Nanobody design against ATP synthase mitochondrial F1 complex assembly factor 1

The starting design was a 116-residue nanobody that laid all three CDR loops across a surface of helices, strands and loops on its target, ATP synthase mitochondrial F1 complex assembly factor 1 from Euplotes crassus.

Target sequence: MFLTKRAYKATCLPCRQFSFNYPCPRNLREIMKMSLIEIESPETVKTIWSTYHKERKNTICHVFSATQYQQFHQNLTYAPIFLYPMKKPGGHYNLVSQAQNKSILFTTLEEYRQNPGSASPYLILTMYNELLISKGLGLMRGDIFGNFQGDEATKLMHMCIDSYMNESMYQYAKRFNHEPDRFNIEGYTEMALAKQV

Starting design: QVQLVESGGGLVQPGGRLRLSCAASGFFSRFLLVQWYRQSPGTERELVAAIIIPLGEIDYGDSVKGRFTISRDNAKTTVYLEMNSLKPEDTATYYCSASLLWQQYWGRGTQVTVSS

Co-folded model of the target and the binder:
Amino acid sequence: MFLTKRAYKATCLPCRQFSFNYPCPRNLREIMKMSLIEIESPETVKTIWSTYHKERKNTICHVFSATQYQQFHQNLTYAPIFLYPMKKPGGHYNLVSQAQNKSILFTTLEEYRQNPGSASPYLILTMYNELLISKGLGLMRGDIFGNFQGDEATKLMHMCIDSYMNESMYQYAKRFNHEPDRFNIEGYTEMALAKQV
Amino acid sequence: QVQLVESGGGLVQPGGRLRLSCAASGFFSRFLLVQWYRQSPGTERELVAAIIIPLGEIDYGDSVKGRFTISRDNAKTTVYLEMNSLKPEDTATYYCSASLLWQQYWGRGTQVTVSS
Repeated sequence: MFLTKRAYKATCLPCRQFSFNYPCPRNLREIMKMSLIEIESPETVKTIWSTYHKERKNTICHVFSATQYQQFHQNLTYAPIFLYPMKKPGGHYNLVSQAQNKSILFTTLEEYRQNPGSASPYLILTMYNELLISKGLGLMRGDIFGNFQGDEATKLMHMCIDSYMNESMYQYAKRFNHEPDRFNIEGYTEMALAKQV
Repeated sequence: QVQLVESGGGLVQPGGRLRLSCAASGFFSRFLLVQWYRQSPGTERELVAAIIIPLGEIDYGDSVKGRFTISRDNAKTTVYLEMNSLKPEDTATYYCSASLLWQQYWGRGTQVTVSS
């Protein structure tokens, strides 16, 4: 048994990183029995991680190589906020992200604009670096909140990864954070929506 | 670590103008949202103006539209609230707020009094 029963409990003490009434991200050892994982091959660990989250409601996941994880983390640290236009019937809506430490929180721009202190998260991505040295793996878990749909959450996670790993996309993220006066919102939105099905 | 300091309040006659300043201990470009609020004794705080920094999108409370303007300086260290055509009902303590990582930072406020 590589996983703990407590992996899905969403309650914890309020965290300084999040608004009130939202749970802290789980530590990796609250999800996995680390002593058992440490003896397994990297390929087996990837399979365990992927299978576990595929079988659970309201969770998604991703696995990075060590090189990919370091690039993603470095780029995210330099550009910790970004915008994600998402298709919907009749148009689109915007999700905004904020990264701190090893977590990325997503909420709608509308909710954030109206009440930033109490905006509800739609997705929280949590990154784990405990296996970087020993297994060459960075792990990511996404927790889905409210009525946000799993296929939208998976799309959002991949858009986020692409935004920080794809050089042309990362130029938009860098400008958003450091040269906001030069950010082309209309051009970015058109391009981002065109890449979606 | 983040400190916000408002200034520029004072006593002014009806129809007058004031410019409030909010100075940050860093650049405002590190925040997603900057807002001005106001509060009179015995009332709840009211949103006056907001700017979403990377988008340049600005919103105003209904009672101040057309009279107040939010802006930033070129150095991006100061956010302003230009208040024109002031009325007695604009009398309040005005607060600057900046938000990042679902955390909201507040200044101590500056008093504006509109009276003949």

All structures and outcomes here were computed, not measured. Numbering runs sequentially along each chain rather than following an antibody scheme.

In CDR1, Leu32 and Leu33 rested against target Tyr112. CDR2 placed Ile52, Ile53, Pro54 and Leu55 on a largely nonpolar patch including target Leu109, Phe176, Pro180 and Ile185. In CDR3, Ser99 and Leu101 formed backbone hydrogen bonds with target Tyr112 and Gln98 respectively, while Trp102 lay across target Gln98, Leu105 and Thr107. Salt bridges joined binder Glu57 to target Arg113 and binder Arg72 to target Asp181.

1. In the computational screen, Q103S was predicted to leave binding about unchanged. Gln103 in CDR3 had no stable contact, and serine only grazed target Ser19 and Gly117. The pose shifted, bringing binder Ser29 against target Pro180, but without net benefit. The starting design remained the current lead.

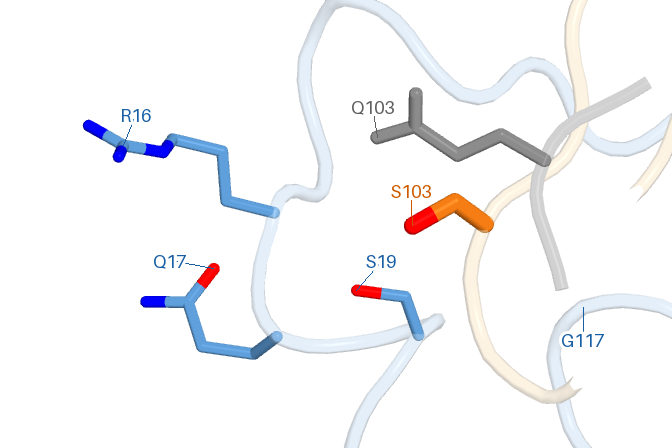
Q103S near target Ser19 and Gly117, with the old side chain in gray, the new one in orange and target residues in blue. Here and below, any dashes link polar atoms that lie close in one sampled model; the text counts only contacts that most of the models share.

2. The E57G variant was modelled as a worse binder than the current lead. Glycine removed the CDR2 side chain that paired with target Arg113, and the complex could not be placed reliably. The lost side chain or a more flexible loop might have been responsible.

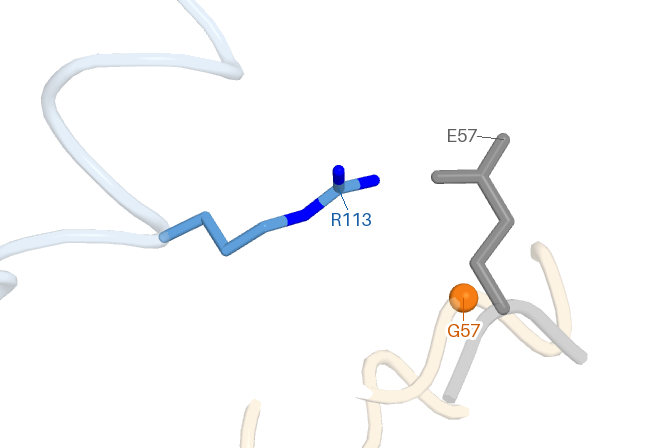
E57G beside target Arg113.

3. The S29V/I52Y/S99F/W102S change greatly decreased predicted affinity. No dependable pose emerged. Shrinking binder Trp102 would have given up its broad contact with the target's strands, while aromatic rings at positions 52 and 99 may have crowded target Leu109 and Pro116. No single mutation could be blamed.

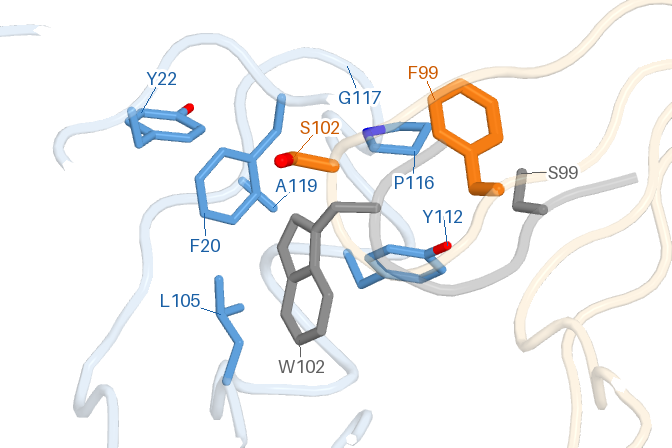
W102S and S99F among target Phe20, Leu105, Tyr112, Pro116 and Ala119.

4. Judged against the current lead, L32S/L33F/S99N/L101A conferred sharply diminished binding in the model. The original residues had met target Tyr112, Pro116 and Gln98, so this design altered CDR1 and CDR3 contacts together. Its position on the target was too uncertain to reveal which mattered most.

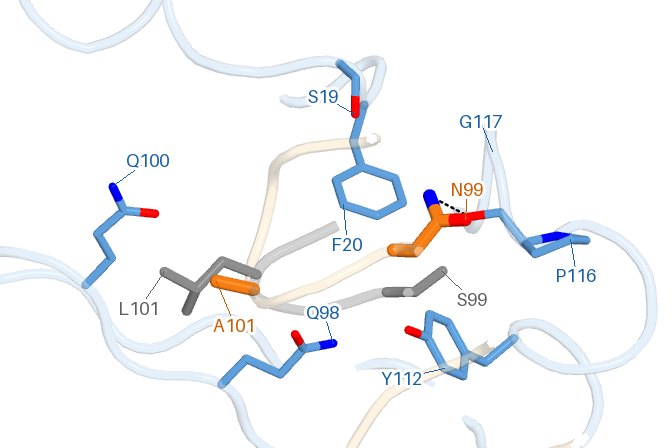
L101A and S99N near target Gln98, Tyr112 and Pro116.

5. Carrying L100N, the nanobody was expected to bind more strongly than the current lead. Leu100 in CDR3 had only brushed target Ile81, Gln98 and Tyr112. Asparagine settled against Gln98 and gained a backbone hydrogen bond with Tyr112, while binder Ser99 and Leu101 added hydrogen bonds to target Tyr112 and Tyr22. A polar residue apparently suited these polar neighbours enough to outweigh some lost CDR2 packing. This design became the current lead.

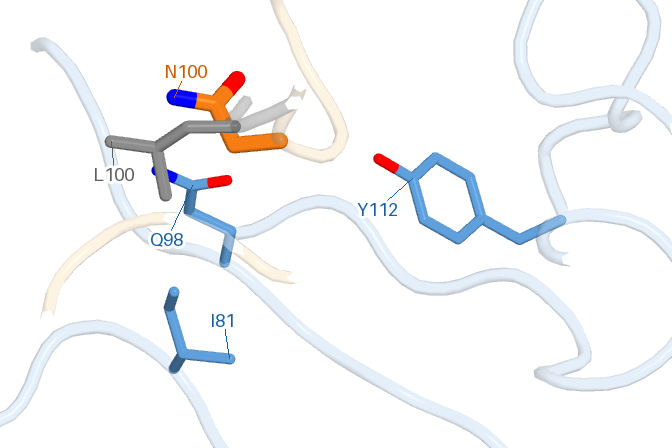
L100N with target Ile81, Gln98 and Tyr112.

6. P54I was predicted to weaken binding. Isoleucine met target Phe176 just as the CDR2 proline had, but CDR3 lost backbone hydrogen bonds with target Tyr22 and Phe20. Proline's rigid ring may have held a loop shape that helped seat the whole nanobody.

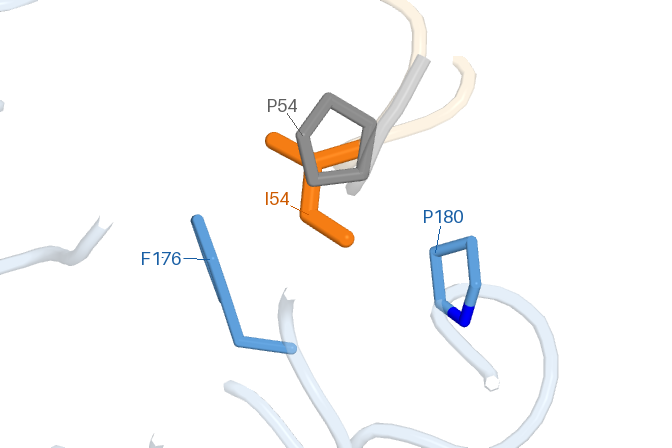
P54I beside target Phe176 and Pro180.

7. The E57K variant was computed to be about as good a binder as the current lead, and was not kept. Lysine replaced the salt bridge to target Arg113 with a nearby positive charge, yet still lay against that arginine. This suggested that the salt bridge was dispensable, and that glycine had cost something other than charge.

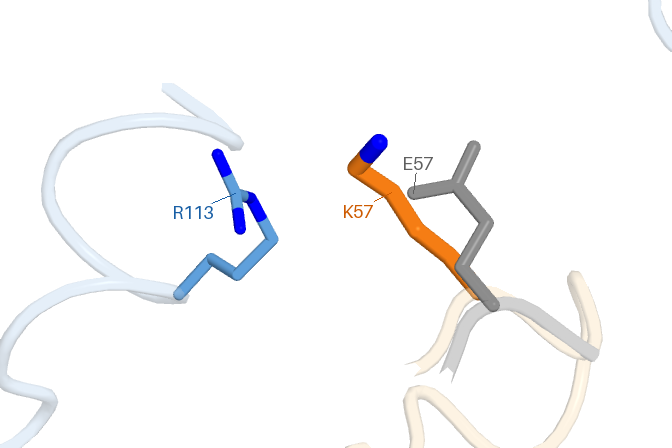
E57K beside target Arg113.

8. The R30S/F31L/E57T/Q104R change increased predicted affinity. In CDR1, Ser30 nestled against target Ile81, which arginine had only skimmed, while position 31 stayed peripheral. Thr57 gave up the salt bridge to target Arg113. In CDR3, Arg104 retained glutamine's contact with target Phe20 and added a backbone hydrogen bond with Ser19. Positions 30 and 104 were plausible contributors, but neither was isolated. All four mutations passed into the current lead.

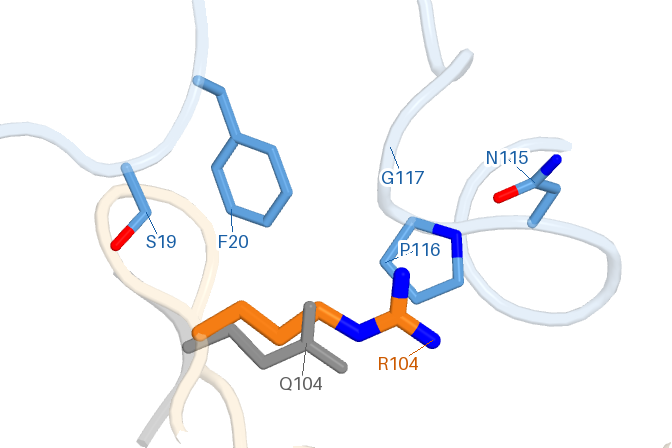
Q104R near target Ser19, Phe20 and Pro116.

9. Against the current lead, L33D conferred much poorer modelled binding. The CDR1 leucine had covered target Tyr112 and Pro116. Aspartate hydrogen-bonded to Tyr112 but left Pro116, while binder Asp59 lost its salt bridge to target Arg113 and binder Asn100 its hydrogen bond to Tyr112. Partly burying a charge beside these rings probably cost more than the new bond returned.

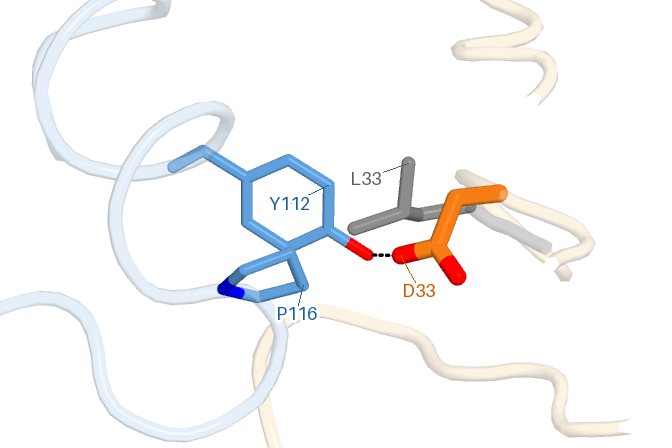
L33D with target Tyr112 and Pro116.

10. With S30I, the nanobody was expected to bind much like the current lead. Isoleucine rested on target Ile81 as serine had, so extra nonpolar bulk at this CDR1 position seemed to offer little. Serine was retained.

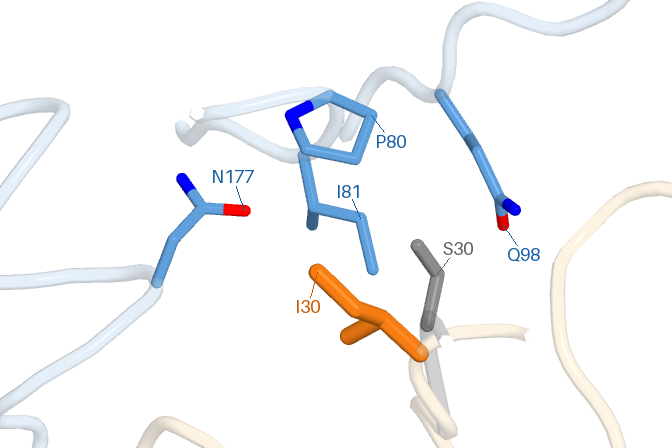
S30I near target Pro80, Ile81, Gln98 and Asn177.

11. In the screen, I53M was predicted to make little difference to binding. Ile53 in CDR2 only lightly touched target Pro180 at this stage, and methionine found no lasting partner, suggesting a position with little contact to lose. The current lead stood.

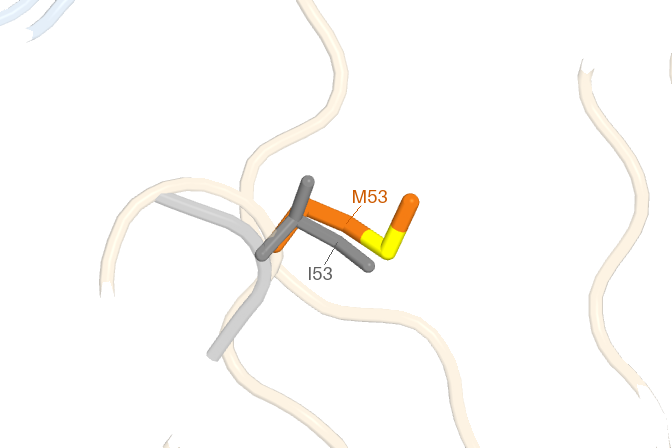
I53M, with no target residue close enough to be drawn.

12. The L31R/L33V/P54D/D59E variant was a far worse predicted binder than the current lead. It put charges where nonpolar residues had faced target Ile81 and Phe176, shortened the side chain over target Tyr112, and lengthened the one paired with target Arg113. Aspartate beside Phe176 looked chemically unfavorable, but without a trustworthy pose the cause stayed unresolved.

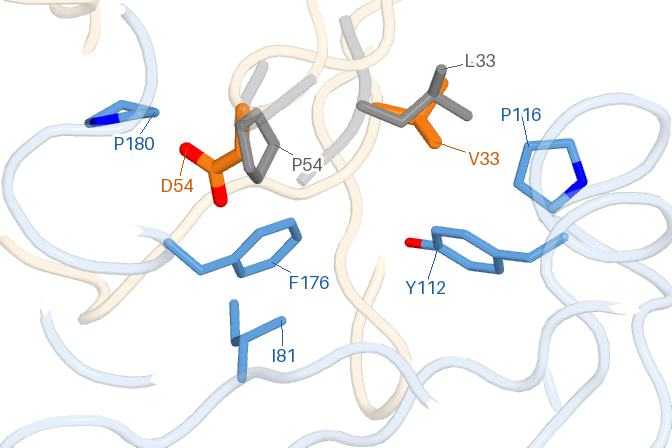
L33V and P54D among target Tyr112, Pro116, Phe176 and Pro180.

13. The S99R change decreased computed affinity. Binder Ser99 had hydrogen-bonded to target Tyr112 through both backbone and side chain, whereas arginine merely leaned on target Pro116. Further along CDR3, contacts with target Ser19 and Phe20 disappeared. A small hydroxyl side chain probably fitted this site better than a long, charged one.

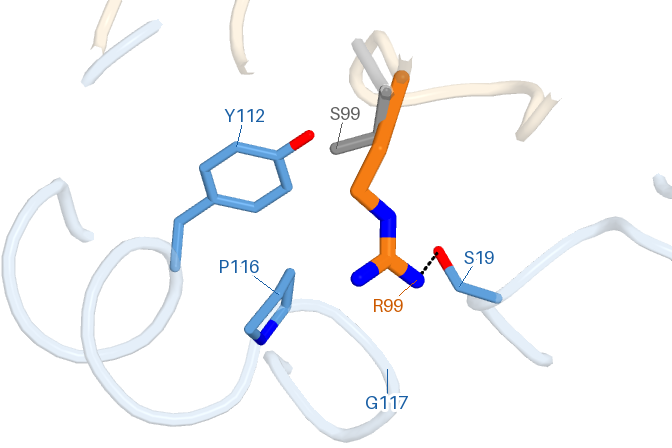
S99R near target Ser19, Tyr112 and Pro116.

14. Relative to the current lead, S99M/N100G/L101Y/R104L conferred greatly reduced predicted binding. Met99 touched target Tyr112 without serine's hydrogen bonds, Gly100 held no steady contact, and Leu104 lost target Phe20. Leu101 had nested among target Val96, Gln98, Leu105, Thr107 and Tyr112, but tyrosine lay against Pro80 instead. Much of the CDR3 fit was thus undone, although each mutation's share was unknown.

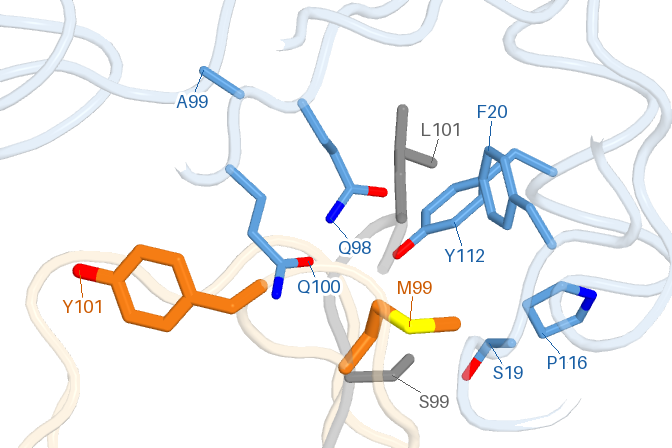
L101Y and S99M near target Gln98, Tyr112 and Pro116, with the old binder laid onto the new pose.

15. Carrying L33G, the nanobody was expected to bind far more strongly than the current lead. Leucine's packing against target Tyr112 and Pro116 gave way to a backbone hydrogen bond with Tyr112. Nearby, binder Ser30 and Gln35 gained hydrogen bonds to target Asn177 and Tyr112, and binder Leu32 traded target Val96 for Phe176, although CDR3 lost some hydrogen bonding. Removing the side chain probably let CDR1 settle closer, without the charge that aspartate had brought. This design became the current lead.

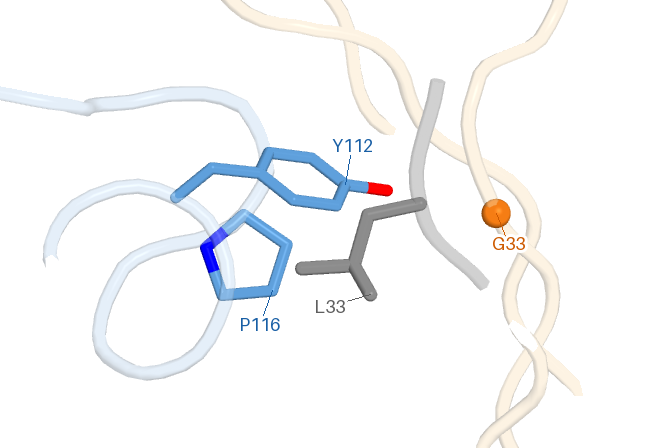
L33G with target Tyr112 and Pro116.

16. I53L was predicted to leave binding essentially as it was. Ile53 now sat against target Pro180, which leucine scarcely reached, and the salt bridge from binder Arg72 to target Asp181 was lost. The contacts did not explain why these losses cost so little. Isoleucine was kept.

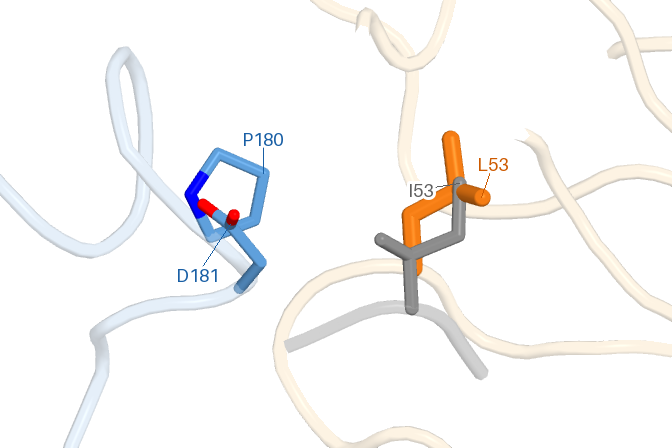
I53L beside target Pro180 and Asp181.

The best overall was design 15, which carried R30S/F31L/L33G/E57T/L100N/Q104R. It had a confidently modelled interface and was predicted to bind far better than the start.

Final design: QVQLVESGGGLVQPGGRLRLSCAASGFFSSLLGVQWYRQSPGTERELVAAIIIPLGTIDYGDSVKGRFTISRDNAKTTVYLEMNSLKPEDTATYYCSASNLWQRYWGRGTQVTVSS

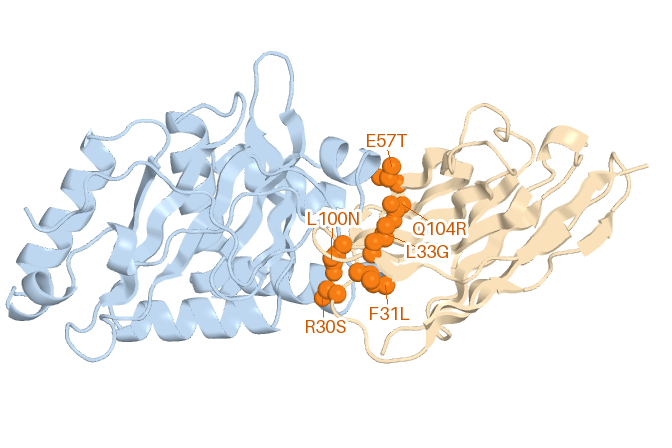
The final complex, with the target in pale blue, the binder in pale orange and side chains that differ from the start as orange spheres.

Taken together, the predictions favored a binder that gathered CDR1 and CDR3 around target Tyr112 and Gln98. Single mutations supported glycine at binder position 33, a small hydrogen-bonding serine at 99 and a polar asparagine at 100. Binder Leu101 and Trp102 supplied broad nonpolar contact with the target's strands, though they were only ever changed alongside other residues. In CDR2, proline was preferred at 54, with Ile52 and Leu55 completing the cover over target Leu109, Phe176 and Ile185.

Binder positions 30, 53 and 103 tolerated the single substitutions tried, and 57 did not need a negative charge. The predictions argued against aspartate at 33, isoleucine at 54, glycine at 57, arginine at 99, and replacing several central contact residues at once.